Q: The target is human Rho GTPase-activating protein 6 (ARHGAP6): LSLNPIYRQVPRLVDSCCQHLEKHGLQTVGIFRVGSSKKRVRQLREEFDRGIDVSLEEEHSVHDVAALLKEFLRDMPDPLLTRELYTAFINTLLLEPEEQLGTLQLLIYLLPPCNCDTLHRLLQFLSIVARHADDNISKDGQEVTGNKMTSLNLATIFGPNLLHKQKSSDKEFSVQSSARAEESTAIIAVVQKMIENYEALF

The starting binder is an antibody Fv: VH: EVQLVQSGAEVKKPGESLKISCKGSGYSFTNYWIGWVRQMPGKGLEWMGIIYPGDSYTRYSPSFQGQVTISADKSISTAYLQWSSLKASDTAMYYCARTPYDEWSSYWFDYWGQGTLVTVSS VL: QSVLTQPPSVSGAPGQRVTISCTGSSSNIGAGYDVHWYQQLPGTAPKLLIYGNSNRPSGVPDRFSGSKSGTSASLAITGLQSEDEADYYCQSYDSSLSAYVFGGGTKLTVL

Here is the predicted structure of the unmutated complex.
């Protein structure tokens, strides 16, 4: 069931961000949708890029760590799910529902090993975040505020970062079109399905 | 051309309900946030809350949490601001405004509606 | 009180330079959050003037400029014109409130 850590090919930045957010960010309302410091995030990114032994600690803002994770995924030269498999991933939605999950499994198998391991780690993390979305009552009767980030909300944020052809990520005033809107919807739906079913996919 | 067109002015009595609207056109409604901003007579701008119509994610300012409901109907590209029981102190101009998605979540309001004047008096 | 503090009013003669300050704290501007500026002409809706501290959207003259340092931001208007008479608001995010916040506004009078 569990893998030997020596054989995992997960970027240290991704694993560190996920660990920090699992420890400190699960009850943070709006995690991934709250602004962060560009300066601090850039500094952390540079430290990871230089191979410095970066330890994300309690004093690092969960919002900065969330932004760092998003930036890393967005800035990858090839998206995590790869441009090569873009059309195959989104076309999974055209299959009969009972075939979709098995097809996603096959597509994930076709990813480079590093991408597959990274996706596994990321989806595990995102599923945990989604499970903490709703408000809860502790066994002591105390209210525990959920983070309000559902699987759909997370897919809306992470979908375009994981699966895209060649989009400008700038703050541009881009022309809106039905083809672009339909493309975003499909990307979001695929990633939402992955978050909700990650255990079956690996 | 991006436009946000709000519903017309309202004159209400305390205790009545009200739902005002903001219709977006000229852009992909589900891919931009819509925020609501209050301006009391002679006063400044106050952020009330924001919604992402694409997934209905909604946030409220602490000052307005529980006081209003923000919602959207993406099938008609319209956002709403709603009170269940108006007070005289709700008399104000209400604006909707759009904000683009930003990876740093540093949201700025690039297009504004014309405003809806709500007057609550007995 | 507003989380972001602006002077209630400023004035200048045509052609002069004026600045409008926006003072925050370590939980907003000092935490590295961007500052945006809006112009509200009398009887109209606000209009975006500066975003991301210093960027001008298309159609905003270059005599408007923004800057940020420490816990404060500043809007500068050079070559002041009578049509610049308006209310000006800064905006940022405050992490302690988990909310977007506007400054209290500054009325600019052109003498």
């Amino acid at each position: 069931l569990s893998l030997n850590p020596i054989y995992r090919q997960v970027p240290r930045l991704v694993d560190s961000c996920c660990q920090h957010l699992e420890k400190h960010g699960l009850q943070t309302v709006g995690i991934f949708r709250v602004g962060s410091s560009k300066k601090r995030v850039r500094q952390l990114r540079e430290e990871f890029d230089r191979g410095i032994d970066v330890s994300l600690e309690e004093e690092h803002s969960v919002h900065d760590v969330a932004a760092l994770l998003k930036e890393f995924l967005r800035d990858m030269p090839d998206p995590l799910l790869t441009r090569e498999l873009y059309t195959a991933f989104i076309n999974t939605l055209l299959l009969e529902p009972e075939e979709q999950l098995g097809t996603l499994q096959l597509l994930i198998y076709l990813l480079p090993p590093c991408n597959c391991d990274t996706l596994h780690r990321l989806l595990q993390f995102l599923s945990i975040v989604a499970r903490h979305a709703d408000d809860n009552i502790s066994k002591d009767g105390q209210e525990v505020t959920g983070n309000k980030m559902t699987s759909l909300n997370l897919a809306t944020i992470f979908g375009p970062n994981l699966l895209h052809k060649q989009k400008s990520s700038d703050k541009e005033f881009s022309v809106q079109s039905s083809a672009r809107a339909e493309e975003s919807t499909a990307i979001i739906a695929v990633v939402q399905k992955m978050i909700e079913n990650y255990e079956a996919l690996f | 051309e991006v436009q946000l067109v709000q519903s017309g002015a309202e004159v209400k009595k305390p205790g009545e309900s009200l739902k005002i609207s903001c219709k977006g056109s000229g852009y992909s409604f589900t891919n931009y946030w819509i925020g609501w901003v209050r301006q009391m007579p002679g006063k400044g701008l106050e952020w009330m809350g924001i919604i992402y119509p694409g997934d209905s994610y909604t946030r409220y300012s602490p000052s307005f949490q529980g006081q209003v409901t923000i919602s959207a109907d993406k099938s008609i590209s319209t956002a709403y601001l709603q009170w269940s029981s108006l007070k005289a102190s709700d008399t104000a101009m209400y604006y909707c405004a759009r904000t683009p998605y930003d990876e740093w979540s540093s949201y700025w309001f690039d297009y504004w509606g014309q405003g809806t004047l709500v007057t609550v008096s007995s | 009180q507003s989380v972001l503090t602006q002077p209630p009013s400023v004035s200048g003669a045509p052609g002069q330079r004026v600045t409008i300050s926006c003072t925050g704290s370590s939980s907003n501007i000092g935490a590295g959050y961007d500052v945006h500026w809006y112009q509200q002409l009398p009887g109209t809706a606000p209009k975006l003037l500066i975003y991301g501290n210093s960027n001008r959207p298309s159609g905003v003259p270059d005599r408007f400029s923004g800057s940020k340092s420490g816990t404060s931001a500043s809007l500068a208007i050079t070559g002041l014109q009578s049509e610049d008479e308006a209310d000006y608001y800064c905006q940022s995010y405050d992490s302690s409130l988990s909310a977007y916040v506007f400054g209290g506004g500054t009325k600019l009078t052109v003498l």

Where do they meet?

A: On the heavy chain (HC), W33, D55 and Y57 gather around target R33, with D55 forming a salt bridge. CDR-H3 reaches target S36 and the helical residues K38, V41, E71 and R74. The light chain (LC) lies along target V34 to S36 and reaches R40. Numbering is sequential along each chain. All structures and binding effects here are predicted by a model, and none is an experimental finding.

Q: Call the best design so far the template. What does the first round, HC W104Y+S106T, do?

A: It is expected to help, and becomes the template. In CDR-H3, HC Y104 keeps tryptophan's backbone hydrogen bond with target S36 and its fit against K38, V41 and E71. It adds hydrogen bonds to S36 and E71, so a ring with a hydroxyl may suit this partly charged patch. HC T106 only grazes target S36, and HC D55 loses its bond to target T156. Neither change is tested alone, so the credit cannot be divided.

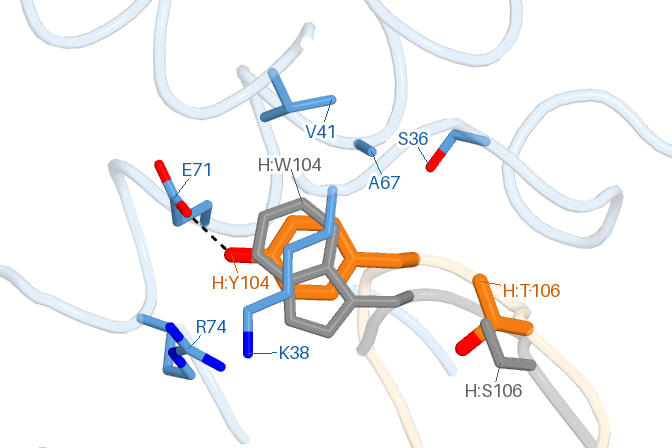
HC W104Y+S106T near target S36, K38, V41 and E71, with old side chains gray, new ones orange and target residues blue. Throughout, dashed lines are the polar contacts of just the one model drawn; the description keeps to bonds found in a majority of the models.

Q: What about HC I50W+T106S?

A: This pair is expected to hurt slightly, so the template stays. HC position 50, in CDR-H2, makes no lasting target contact with either side chain. HC 106 trades a faint touch on target S36 for one on G35, and HC Y104 stops resting against target E71. The added bulk appears to buy nothing.

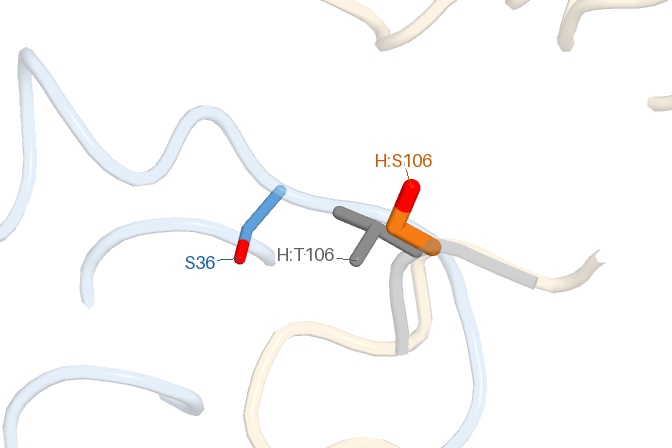
HC T106S beside target S36.

Q: And HC N31V, in CDR-H1?

A: Little difference is expected, and it is not kept. Asparagine lies against target Q176, whereas valine meets A181 and E182. HC S28 and Y32 also gain contacts in that region, without an evident benefit.

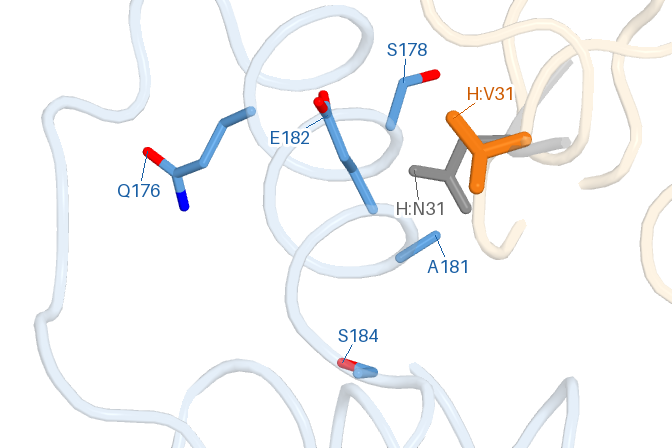
HC N31V with target Q176, S178, A181 and E182.

Q: How does HC T106S+W108A+Y111I fare?

A: It is expected to hurt and is set aside. HC 106 loses its faint touch on target S36, while HC 108 and 111 have no stable target contact before or after. The contacts explain little, though removing two aromatic rings might leave CDR-H3 less well supported.

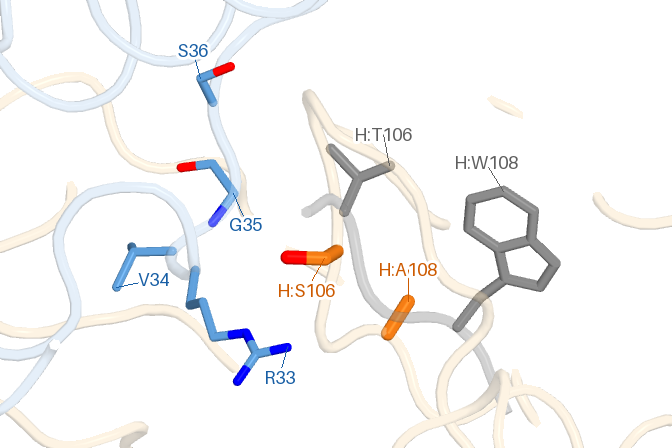
HC T106S+W108A near target R33, V34, G35 and S36.

Q: What if HC T106S+W108Y comes with LC S95D?

A: That is expected to hurt a great deal, so the template stands. LC D95, in CDR-L3, gains a salt bridge with target R40 where serine had no lasting contact, and HC Y104 gains a hydrogen bond to target R74. However, HC E103 loses its packing against target R74, and HC S105 against target V34. Neither new HC residue holds the target. A new charge pair does not ensure a better design, though the blame cannot be assigned to one change.

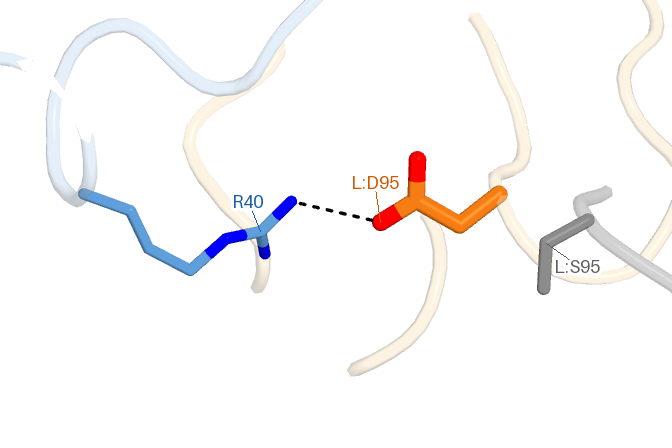
LC S95D beside target R40.

Q: What happens with HC T106G alone?

A: This change is expected to help and gives a new template. Glycine gives up the faint touch on target S36, and the binder shifts. HC D55 regains its bond to target T156, HC R59 meets target V29, and HC Y101 meets target R33. In exchange, backbone bonds from HC E103 to target K70 and from HC Y104 to target S36 are lost. The benefit seems indirect, perhaps because glycine lets this version of the loop settle differently.

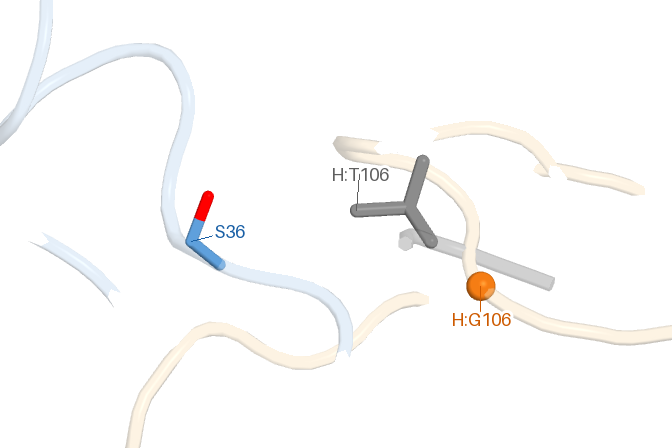
HC T106G beside target S36.

Q: From there, what does HC T99H+G106S do?

A: It is expected to hurt badly and is dropped. Neither position has a stable target contact before or after. Yet target R33 loses its contacts with HC Y101 and Y107, including a hydrogen bond to its backbone, while gaining HC Y52. The pair may disturb the shape that presents CDR-H3 to that arginine.

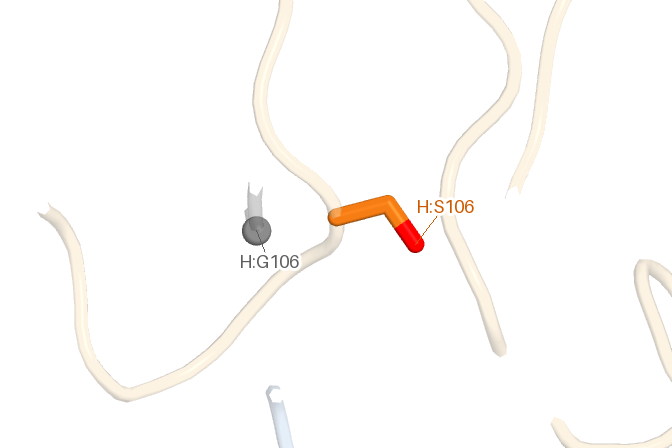
HC G106S, with no target residue close enough to be drawn.

Q: And HC G106D?

A: Aspartate is expected to hurt, so glycine stays. Unlike glycine, it reaches target K38 and forms a salt bridge. The binder shifts, restoring the backbone bonds to target K70 and S36 but giving up the contacts with T156, V29 and R33 that came with glycine. The salt bridge apparently does not repay that rearrangement.

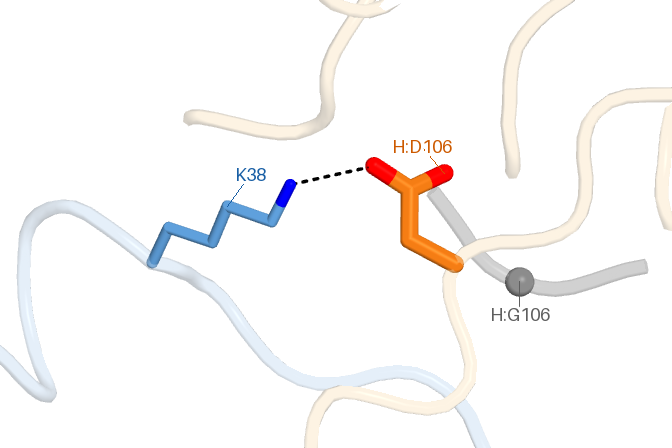
HC G106D beside target K38.

Q: How about HC G106N?

A: It is expected to hurt slightly and is not adopted. Asparagine adds a hydrogen bond to the backbone of target S36. The binder again shifts, and HC R59 and Y101 come away from target V29 and R33. A neutral hydrogen-bond donor may be easier to accommodate here than an acid.

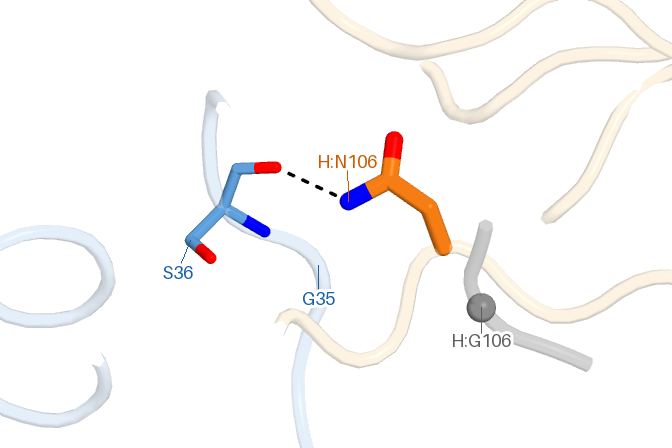
HC G106N with target G35 and S36.

Q: What does HC E103Q do?

A: It is expected to hurt, though with some doubt, and the template is unchanged. Glutamine keeps the backbone bond with target S36 and reaches A67 and V175, but loses the salt bridge with R74. Contacts are traded elsewhere too, so the missing charge is only one possible cause.

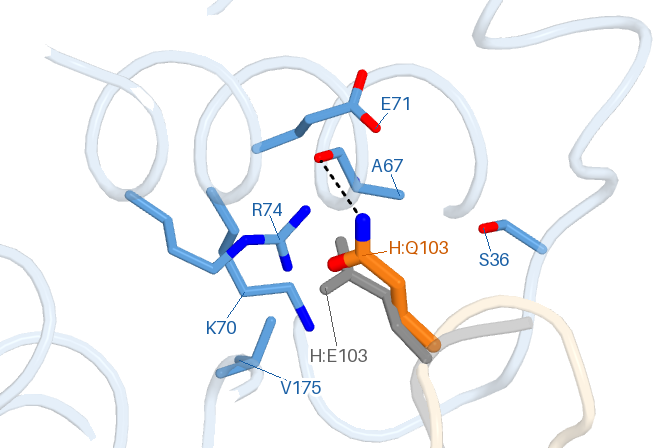
HC E103Q among target S36, A67, R74 and V175.

Q: And HC P100S+S105E?

A: The expected effect is about neutral, and the pair is not carried forward. HC S100 brushes target Q176, which proline did not, while HC 105 has no lasting partner either way. CDR-H1 gains contacts around target V175 to S178, and HC R59 loses target V29.

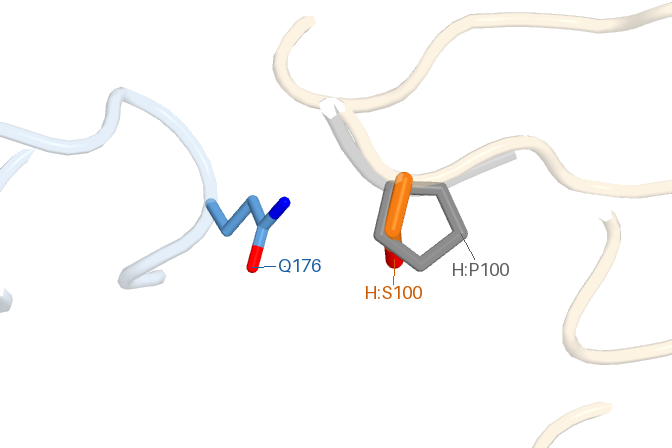
HC P100S beside target Q176.

Q: What comes of the round with HC N31S+P100S+E103I+G106H?

A: Together these are expected to help, and they become the template. HC S31 bonds to the backbone of target A181 and nestles against A181 and E182, where asparagine only grazed A181. HC S100 lightly touches target Q176 and S178. HC I103 gives up the R74 salt bridge and S36 backbone bond, but lies against target K70, E71 and R74, with its backbone bonding to K70 and S177. HC H106 adds a bond to the backbone of target S36.

The binder shifts, with HC Y32 engaging target E182 and HC Y101 leaving target R33 for S177. Long charged side chains have nonpolar stems, which may explain how isoleucine fits. An acid at HC 103 is evidently dispensable in this setting, but no single change can claim the gain.

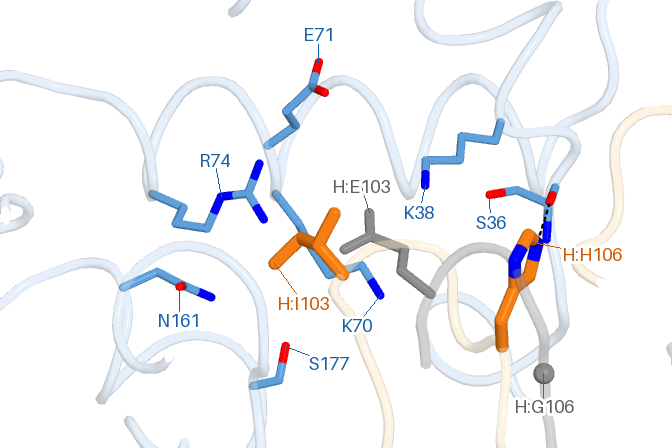
HC E103I+G106H among target S36, K70, E71, R74 and S177.

Q: What about HC Y57Q with LC Y93Q?

A: These changes are expected to hurt, so both tyrosines stay. In CDR-H2, HC Y57 lies against target R33, K148 and M149, whereas glutamine offers hydrogen bonds to R33 and the K148 backbone. LC Q93 only skims target G35, where tyrosine sat snugly. CDR-H1 also loses contacts with target A181 and E182. Broad rings may cover these loops better than flexible amides, though the two changes are not separated.

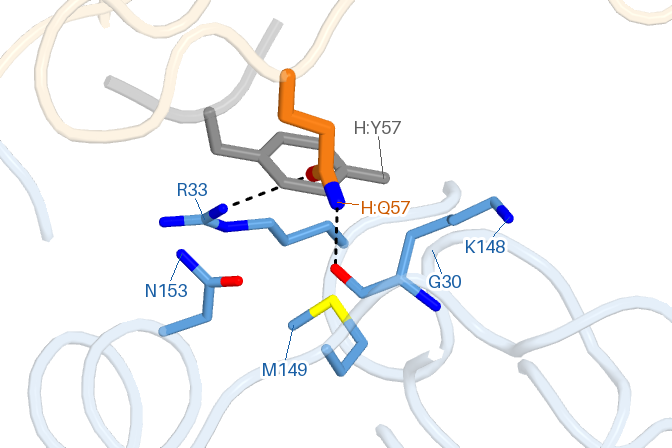
HC Y57Q with target R33, K148 and M149.

Q: And HC H106Q?

A: It is expected neither to help nor to hurt appreciably, and histidine stays. Glutamine also bonds to the backbone of target S36, suggesting that either side chain can fill this role. LC G32 loses its backbone bond with target K38, and LC Y33 leaves target G35, at no clear cost.

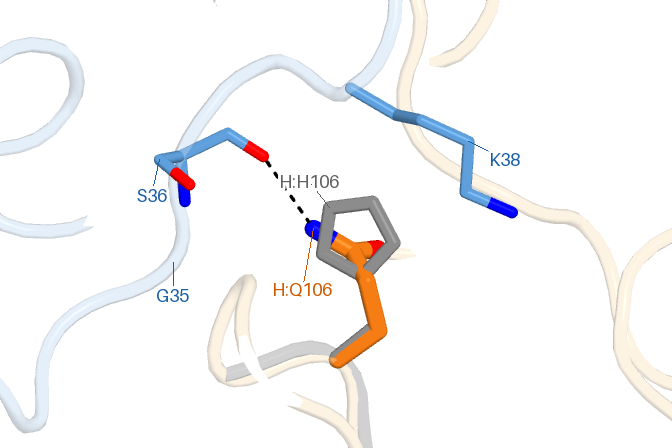
HC H106Q near target G35, S36 and K38.

Q: Which design comes out best overall?

A: The one carrying HC N31S+P100S+E103I+W104Y+S106H relative to the start, with LC unchanged. Together these changes are expected to help greatly, and the interface is predicted with confidence.

Its sequence is: VH: EVQLVQSGAEVKKPGESLKISCKGSGYSFTSYWIGWVRQMPGKGLEWMGIIYPGDSYTRYSPSFQGQVTISADKSISTAYLQWSSLKASDTAMYYCARTSYDIYSHYWFDYWGQGTLVTVSS VL: QSVLTQPPSVSGAPGQRVTISCTGSSSNIGAGYDVHWYQQLPGTAPKLLIYGNSNRPSGVPDRFSGSKSGTSASLAITGLQSEDEADYYCQSYDSSLSAYVFGGGTKLTVL

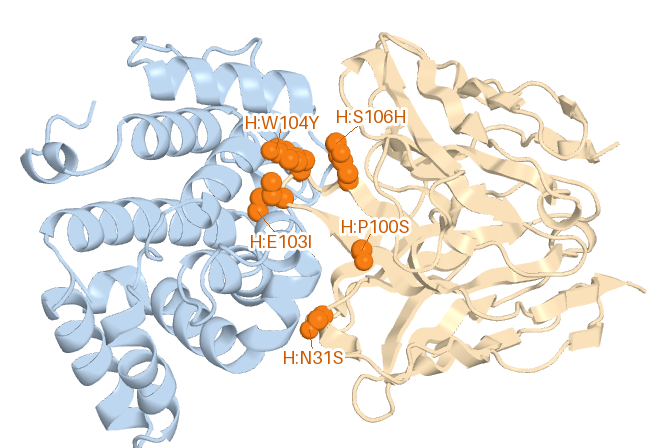
The whole final complex, with the target pale blue, the binder pale orange and side chains that differ from the start as orange spheres.

Q: So what does this target want from a binder?

A: The predictions favor surrounding target R33 with an acid at HC 55 and aromatic rings at HC 33 and 57, while LC Y33 and Y93 cover the stretch from target G35 to S37. In CDR-H3, they favor tyrosine at HC 104 against target K38, V41 and E71. In the best combination, isoleucine at HC 103 lies along target K70, E71 and R74, while a small polar HC S31, with HC Y32 and Y101, engages the region from target S177 to E182.

HC 106 depends on its neighbors. Glycine is preferred in the earlier loop, and histidine or glutamine bonding to target S36 suits the later one.

The predictions disfavor aspartate at HC 106, probably glutamine at HC 103, and the combinations that remove rings from HC 57 and LC 93 or from HC 108 and 111. The largest expected losses come with HC T99H+G106S and with HC T106S+W108Y plus LC S95D, so positions with little target contact need care too, even when a change adds a salt bridge.